The target is the beta(1,3)galactosyltransferase EpsH from Bacillota.

Target sequence: MIFITLGSQKFQFDRLLEKIDKLVEESLICEDVFAQYGYSEYRPKYYEGKNFLDRDEFANWMKKSDIVITHGGTGAIIGAVKAGKKVVAVPRLAKYGEHVDDHQLQILNQFDGMGIIAACYELENLGECLRQVENVELCKYVSNTNTIIKSIEEYLDTINNK

Starting minibinder sequence: GLSDDEFDDVAYRVAKEGPEKDMRALAKAAGFSKKDINRLIKGMRKNEKLKILFQGAALLYMDVAFEEPVSKAKKIMKKYLDKILKKAIELENQ

In silico complex, binder last:
């Protein structure tokens, strides 16, 4: 099944919900679909959803999903990748009233470049992005925690030794 | 304050560019007082090494958050922000 997560940001993402509805209508998406609508006004005809999910509801839908479609939010992407899901991320854009600016493009560029998600910059390509994520094994996230800690501690010591 | 989604976006921007507005927001969400936030910002304006360390703490948060609960990642980040604040205060007194 496909889980759509739009987060708790106070902006609509009607464009994404509507595109997915069309793909389901056209049988280009054949999986069951469930959406967290967030602050979006669009209501799909061919799949179900809810405005907001509590923690247990969200965890249950995440567990049931194979593919997560989400926006370019750092937390949304980390959460889905951490859950081991195939992630397709679509950036919110200011020109459509989906955010105050286009900063999500930069977030998507970073995570797509790491190979841990499939970034879908143009909605007309969403069907293809979904097919690609099913057929291509995404990279696992590789933690650098110990290296980062060592760098911080060594750098702090340089200030102490002036 | 910041929702969980907003916190993560702010941490990303701090790690990448370190805008002062976002560093203030991140420190506030981590539980630092307005007084201590002002000391951090003042210290980072005078010493680029402290800014680099602050950005490193935000990077550490995001790296830990991929593998651990967000609450643990926040605690680890705060630990290093506390060390940076302590250093900023020491430099004030020189």
């Amino acid at each position: 099944m496909i889980f759509i997560t739009l987060g708790s940001q106070k902006f609509q993402f009607d464009r994404l919900l509507e595109k997915i509805d069309k793909l389901v209508e056209e049988s280009l998406i054949c999986e069951d679909v469930f959406a967290q609508y967030g602050y979006s006004e669009y209501r799909p005809k061919y799949y179900e959803g809810k405005n907001f999910l509590d923690r247990d509801e969200f965890a249950n839908w995440m567990k049931k999903s194979d593919i997560v479609i989400t926006h370019g939010g750092t937390g949304a992407i980390i959460g889905a990748v951490k859950a081991g899901k195939k992630v397709v991320a679509v950036p919110r854009l200011a020109k459509y009233g989906e955010h105050v600016d286009d900063h999500q493009l930069q977030i998507l560029n970073q995570f797509d470049g790491m190979g841990i998600i499939a970034a879908c910059y143009e909605l007309e390509n969403l069907g293809e992005c979904l097919r690609q994520v099913e057929n291509v094994e995404l990279c696992k996230y590789v933690s650098n925690t110990n290296t980062i800690i060592k760098s911080i501690e060594e750098y702090l010591d340089t200030i102490n030794n002036k | 304050g910041l929702s969980d989604d907003e916190f993560d976006d702010v941490a990303y921007r701090v790690a990448k560019e370190g805008p002062e507005k976002d560093m203030r927001a991140l420190a506030k969400a981590a539980g630092f007082s307005k007084k201590d936030i002002n000391r951090l910002i003042k210290g980072m304006r005078k010493n680029e090494k402290l800014k680099i360390l602050f950005q490193g703490a935000a990077l550490l948060y995001m790296d830990v958050a991929f593998e651990e609960p967000v609450s643990k990642a926040k605690k680890i980040m705060k630990k290093y922000l506390d060390k940076i604040l302590k250093k900023a205060i020491e430099l004030e007194n020189q």

Every structure here, and every verdict on whether an edit strengthens, weakens or maintains binding, is computed rather than measured.

## Trial 1: Asp8→Ser

We begin in the binder's first helix with Asp8→Ser, which ranks better than the start and becomes the current lead. The aspartate rests against the target's Thr74 and Gly75, whereas serine meets only Thr74. So we give up a contact and still come out ahead, perhaps because a shorter side chain fits more comfortably this close to the target's helix.

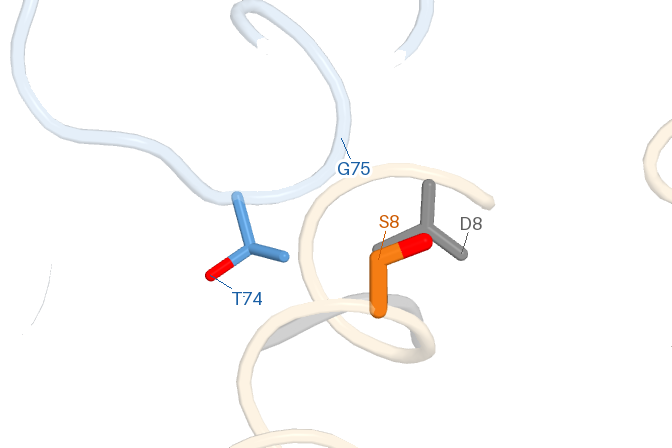
Asp8→Ser, with the old side chain in gray, the new one in orange, and target residues Thr74 and Gly75 in blue. Only one of the repeated predictions is pictured each time, with dashes for its possible hydrogen bonds; a bond that most other predictions lack is treated as absent in the text.

## Trial 2: Phe66→Lys

Over in helix 4, Phe66→Lys scores far below the current lead. Look at what surrounds the phenylalanine: the target's Ile78, Val81, Phe111, Ile116 and Tyr141, a hydrophobic pocket. With lysine, the binder cannot be placed reliably on the target at all. Presumably a flexible, charged chain is a poor substitute for a ring in such greasy surroundings.

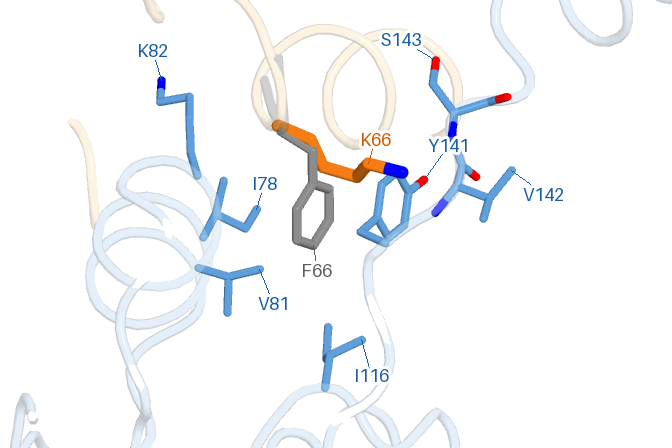
Phe66→Lys, laid onto the earlier design's pose, among target residues including Ile78, Val81, Ile116 and Tyr141.

## Trial 3: Ala57→Tyr

In the same helix, Ala57→Tyr is expected to be a much weaker binder than the current lead. Alanine just grazes the target's Ile152, and the tyrosine variant has no trustworthy bound arrangement to inspect. A plausible reading is that there is too little room here for a large ring.

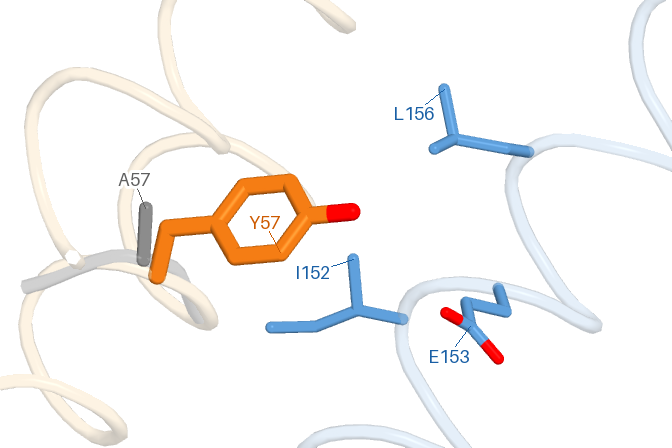
Ala57→Tyr, overlaid on the earlier design's pose, beside target residues Ile152, Glu153 and Leu156.

## Trial 4: Lys16→Met

Back in helix 1, Lys16→Met ranks worse, so lysine stays. In the current lead it only brushes the target's Gln110, although the pair share a hydrogen bond in the starting design. Methionine makes no consistent contact with the target. It has similar reach but no amino group, which suggests that the polar tip is what matters.

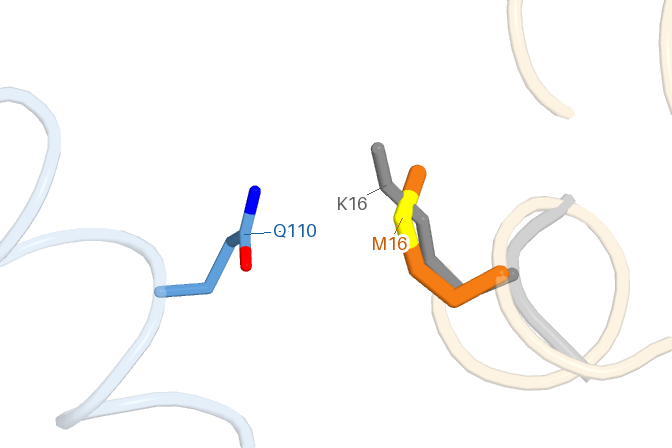
Lys16→Met, shown with the target's Gln110.

## Trial 5: Phe66→Val

We return to helix 4 for Phe66→Val, and it ranks far worse than the current lead. As with lysine, where the binder sits becomes uncertain. Valine is hydrophobic, so that property alone is evidently insufficient. Its short, branched side chain probably cannot span the target's pocket from Ile78 and Val81 to Phe111, Ile116 and Tyr141.

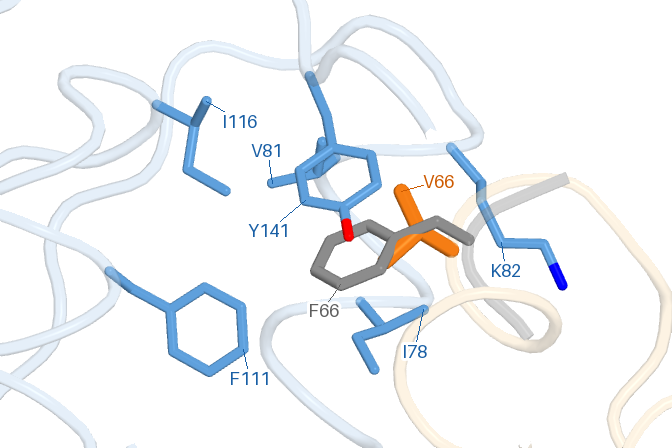
Phe66→Val, with target residues including Ile78, Val81, Phe111, Ile116 and Tyr141.

## Trial 6: Leu53→Phe

Earlier along helix 4, Leu53→Phe scores about level with the current lead and is not carried forward. Leucine lies against the target's Ile152, Tyr155 and Leu156, and phenylalanine extends that to Ile159. Other contacts appear too, including one from binder Ile84 to target Leu156. But the binder's Lys49 and Ile52 lose target Tyr155, and its Leu50 loses target Ile159. The ring seems to redistribute the packing without a net gain.

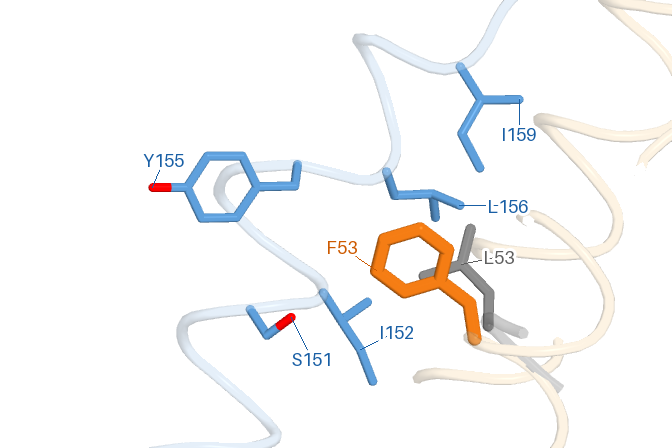
Leu53→Phe, with target residues Ser151, Ile152, Tyr155, Leu156 and Ile159.

## Trial 7: Tyr80→His

Now to helix 5, where Tyr80→His ranks about the same, leaving the current lead unchanged. Tyrosine leans on the target's Ile149, Ile152 and Glu153, and forms a hydrogen bond with that glutamate. Histidine retains only Ile149. We can infer that the lost contacts, hydrogen bond included, contribute little overall.

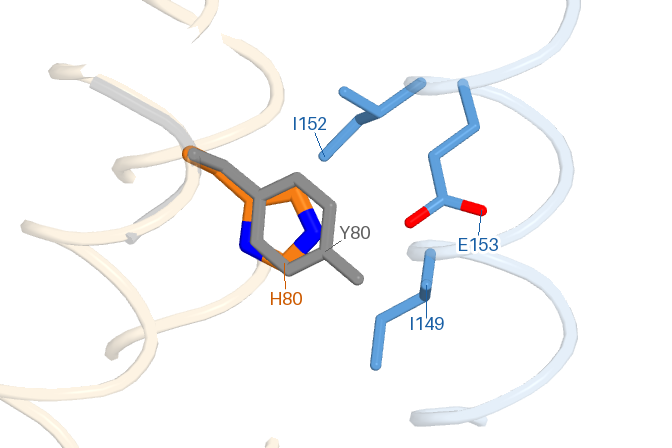
Tyr80→His, beside target residues Ile149, Ile152 and Glu153.

## Trial 8: Tyr12→Phe

With Tyr12→Phe in helix 1, the design is expected to be a much stronger binder, and it becomes the current lead. Tyrosine sits against the target's Thr74, Ile107 and Gln110. Phenylalanine keeps these partners and adds Gln106.

Notice that all we remove is a hydroxyl. The tyrosine has a hydrogen bond to the backbone of target Gln106 in the starting design, but shows none once binder Ser8 is present. Burying an unpaired hydroxyl is costly, so the plain ring may settle in more easily.

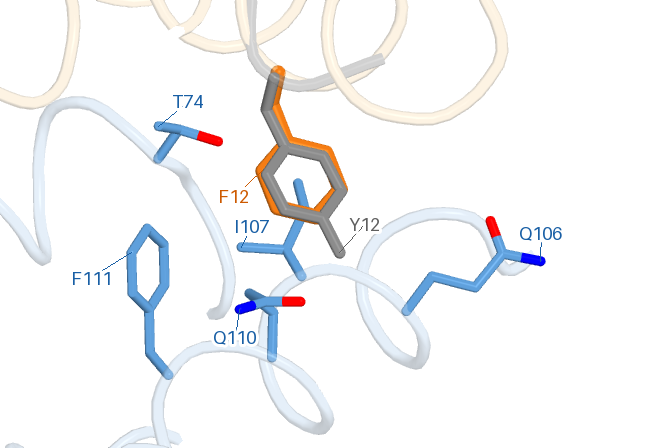
Tyr12→Phe, among target residues Thr74, Gln106, Ile107, Gln110 and Phe111.

## Trial 9: Asp9→Gly

One helical turn away, Asp9→Gly scores far below the current lead. The aspartate hydrogen-bonds to both the side chain and the backbone of the target's Thr74, which glycine hardly reaches. Binder Asp5 picks up a bond to the backbone of target Gly75, but binder Phe12 loses target Gln106, and binder Lys16 loses the hydrogen bond it makes to target Gln110 in the current lead. Asp9 therefore looks like an anchor for this helix, and glycine's flexibility may loosen the helix as well.

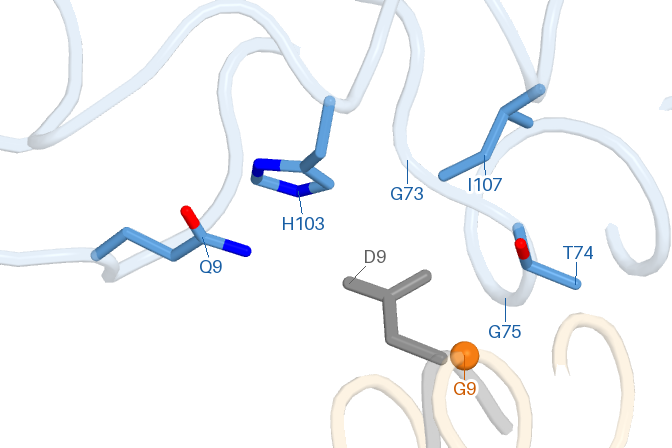
Asp9→Gly, with target residues including Gln9, Thr74, Gly75 and His103.

## Trial 10: Met62→Leu

Next is Met62→Leu in helix 4, which ranks better and is carried forward. Methionine presses against the target's Ile78, while leucine only skims Ile78 and Thr74. The contacts don't explain this gain. Leucine has less conformational freedom to lose on binding, but that is only a possible reason.

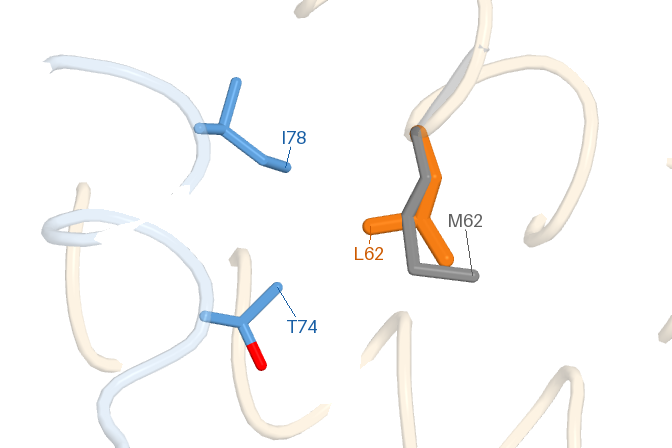
Met62→Leu, near target residues Thr74 and Ile78.

## Trial 11: Leu53→Ala

Staying in helix 4, Leu53→Ala scores above the current lead and takes its place. Alanine gives up the target's Ile152 and Tyr155 and keeps Leu156. Around it, binder Asn47 now meets target Ile159, binder Lys49 hydrogen-bonds to target Thr158, and binder Ile84 reaches target Leu156. Meanwhile, the binder's Glu67 and Tyr80 let go of the target's Ser143 and Glu153, respectively.

Recall that phenylalanine brings no benefit here. Together, these trials suggest that bulk is unnecessary at this position, and that a small residue lets its neighbours sit better along the target's helix.

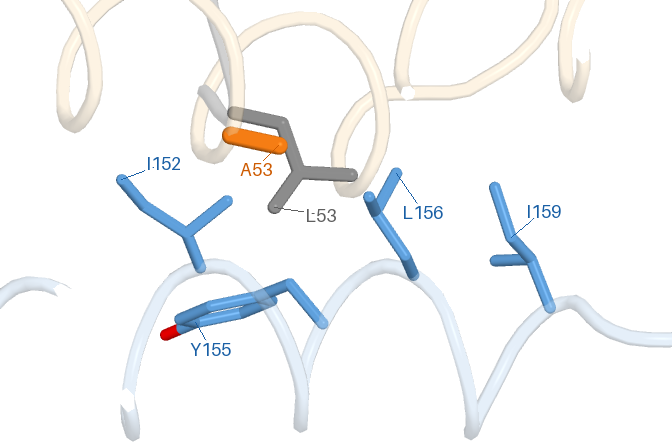
Leu53→Ala, with target residues Ile152, Tyr155, Leu156 and Ile159.

## Trial 12: Ser8→Asn

We revisit helix 1 with Ser8→Asn, which is expected to be a weaker binder, so serine remains. Serine touches only the target's Thr74. Asparagine adds Gly75, and binder Asp9 gains a hydrogen bond to target His103, yet these extra contacts do not pay off. Asparagine is roughly the size of the original aspartate and touches the same residues. Since both rank behind serine, size is a likelier explanation than charge.

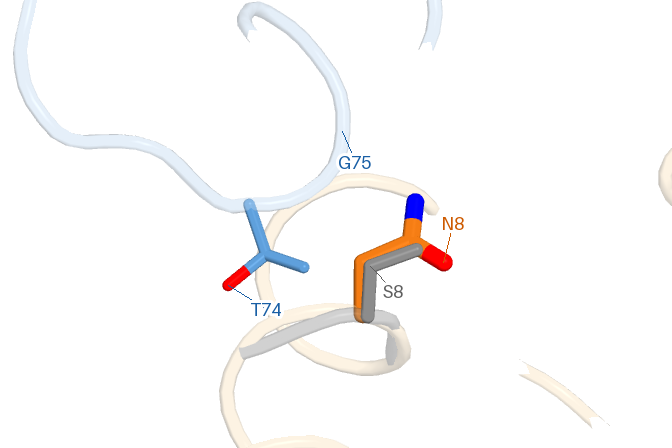
Ser8→Asn, beside target residues Thr74 and Gly75.

## Trial 13: Phe66→Tyr

In helix 4, Phe66→Tyr ranks far worse than the current lead. The ring is preserved, yet no dependable bound structure emerges. The added hydroxyl would probably be crowded, or stranded without a partner, in the pocket lined by the target's Ile78, Val81, Phe111, Ile116 and Tyr141. Taken with lysine and valine, this points to a site that needs both the shape and the nonpolar character of phenylalanine.

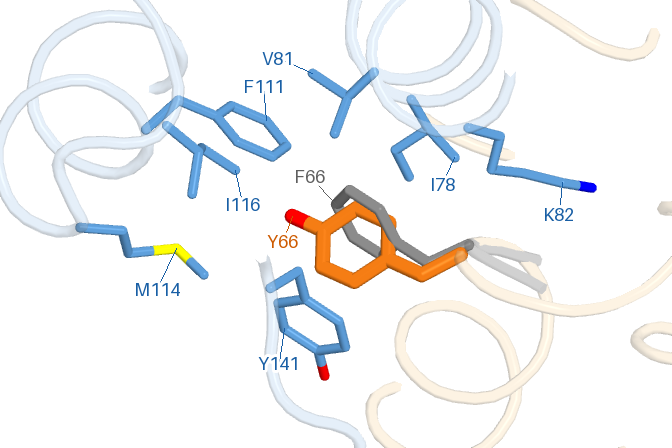
Phe66→Tyr, among target residues including Ile78, Val81, Phe111, Met114, Ile116 and Tyr141.

## Trial 14: Lys83→Ala

On helix 5, Lys83→Ala scores on a par with the current lead, which keeps its lysine. That lysine forms a salt bridge with the target's Glu153, whereas alanine makes only glancing contact with target Leu156. Salt bridges often gain little over leaving both charges in water, and that may be the case here.

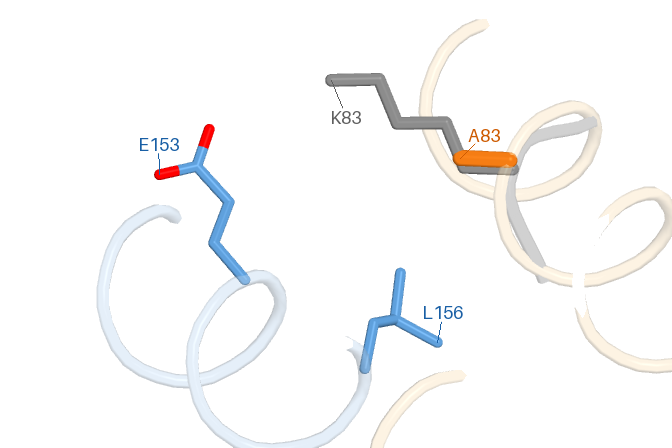
Lys83→Ala, with target residues Glu153 and Leu156.

## Trial 15: Glu67→Arg

At the end of helix 4, the charge reversal Glu67→Arg ranks about the same and is not kept. Glutamate lies just at the edge of the target's Lys82 and Ser143. Arginine rests on target Ser143 and hydrogen-bonds to it and to Thr145, while binder Leu60 loses target Ile152. The new polar contacts may simply be offset by the lost packing.

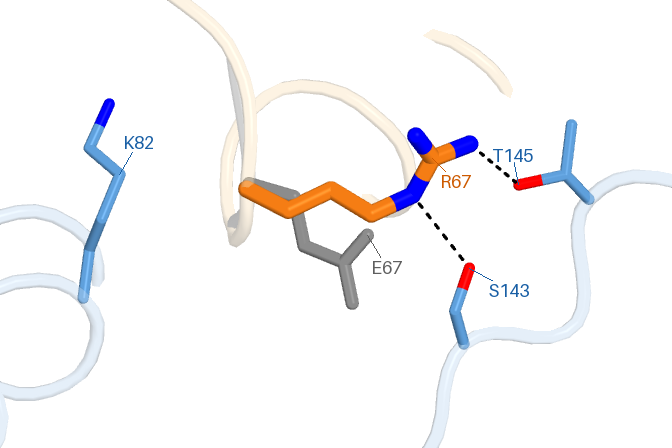
Glu67→Arg, near target residues Lys82, Ser143 and Thr145.

## What this target wants

The best design overall comes from trial 11 and carries Asp8→Ser/Tyr12→Phe/Leu53→Ala/Met62→Leu. It is expected to be a much stronger binder than the start, and its interface is predicted with confidence.

Final sequence: GLSDDEFSDVAFRVAKEGPEKDMRALAKAAGFSKKDINRLIKGMRKNEKLKIAFQGAALLYLDVAFEEPVSKAKKIMKKYLDKILKKAIELENQ

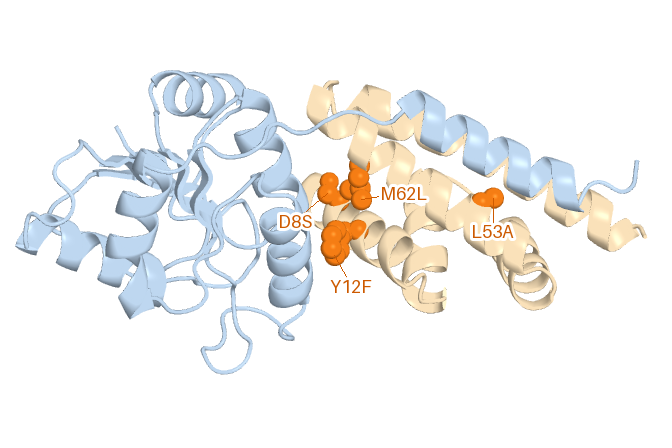
The whole final complex, with the target in pale blue, the binder in pale orange and the side chains that differ from the start as orange spheres.

So what do the predictions favor? Above all, they favor phenylalanine at binder position 66, in the target's hydrophobic pocket, another at position 12, against target Ile107 and its neighbours, and aspartate at position 9, hydrogen-bonded to target Thr74. They also prefer small side chains at binder positions 8, 53 and 57, lysine over methionine at 16, and leucine over methionine at 62.

In the modelled complex, binder Asp63 hydrogen-bonds along the target's Tyr141 to Thr145 stretch, and binder Leu59 and Leu60 cover the hydrophobic face around target Ile148, although no trial tests them. Binder positions 67, 80 and 83 tolerate the edits tried.

The predictions argue against a hydroxyl on either key ring, a short or charged residue at 66, glycine at 9 and a bulky ring at 57. Nor do they reward extra contacts for their own sake: they favor well-fitted nonpolar rings and a polar anchor, with small residues where space appears tight.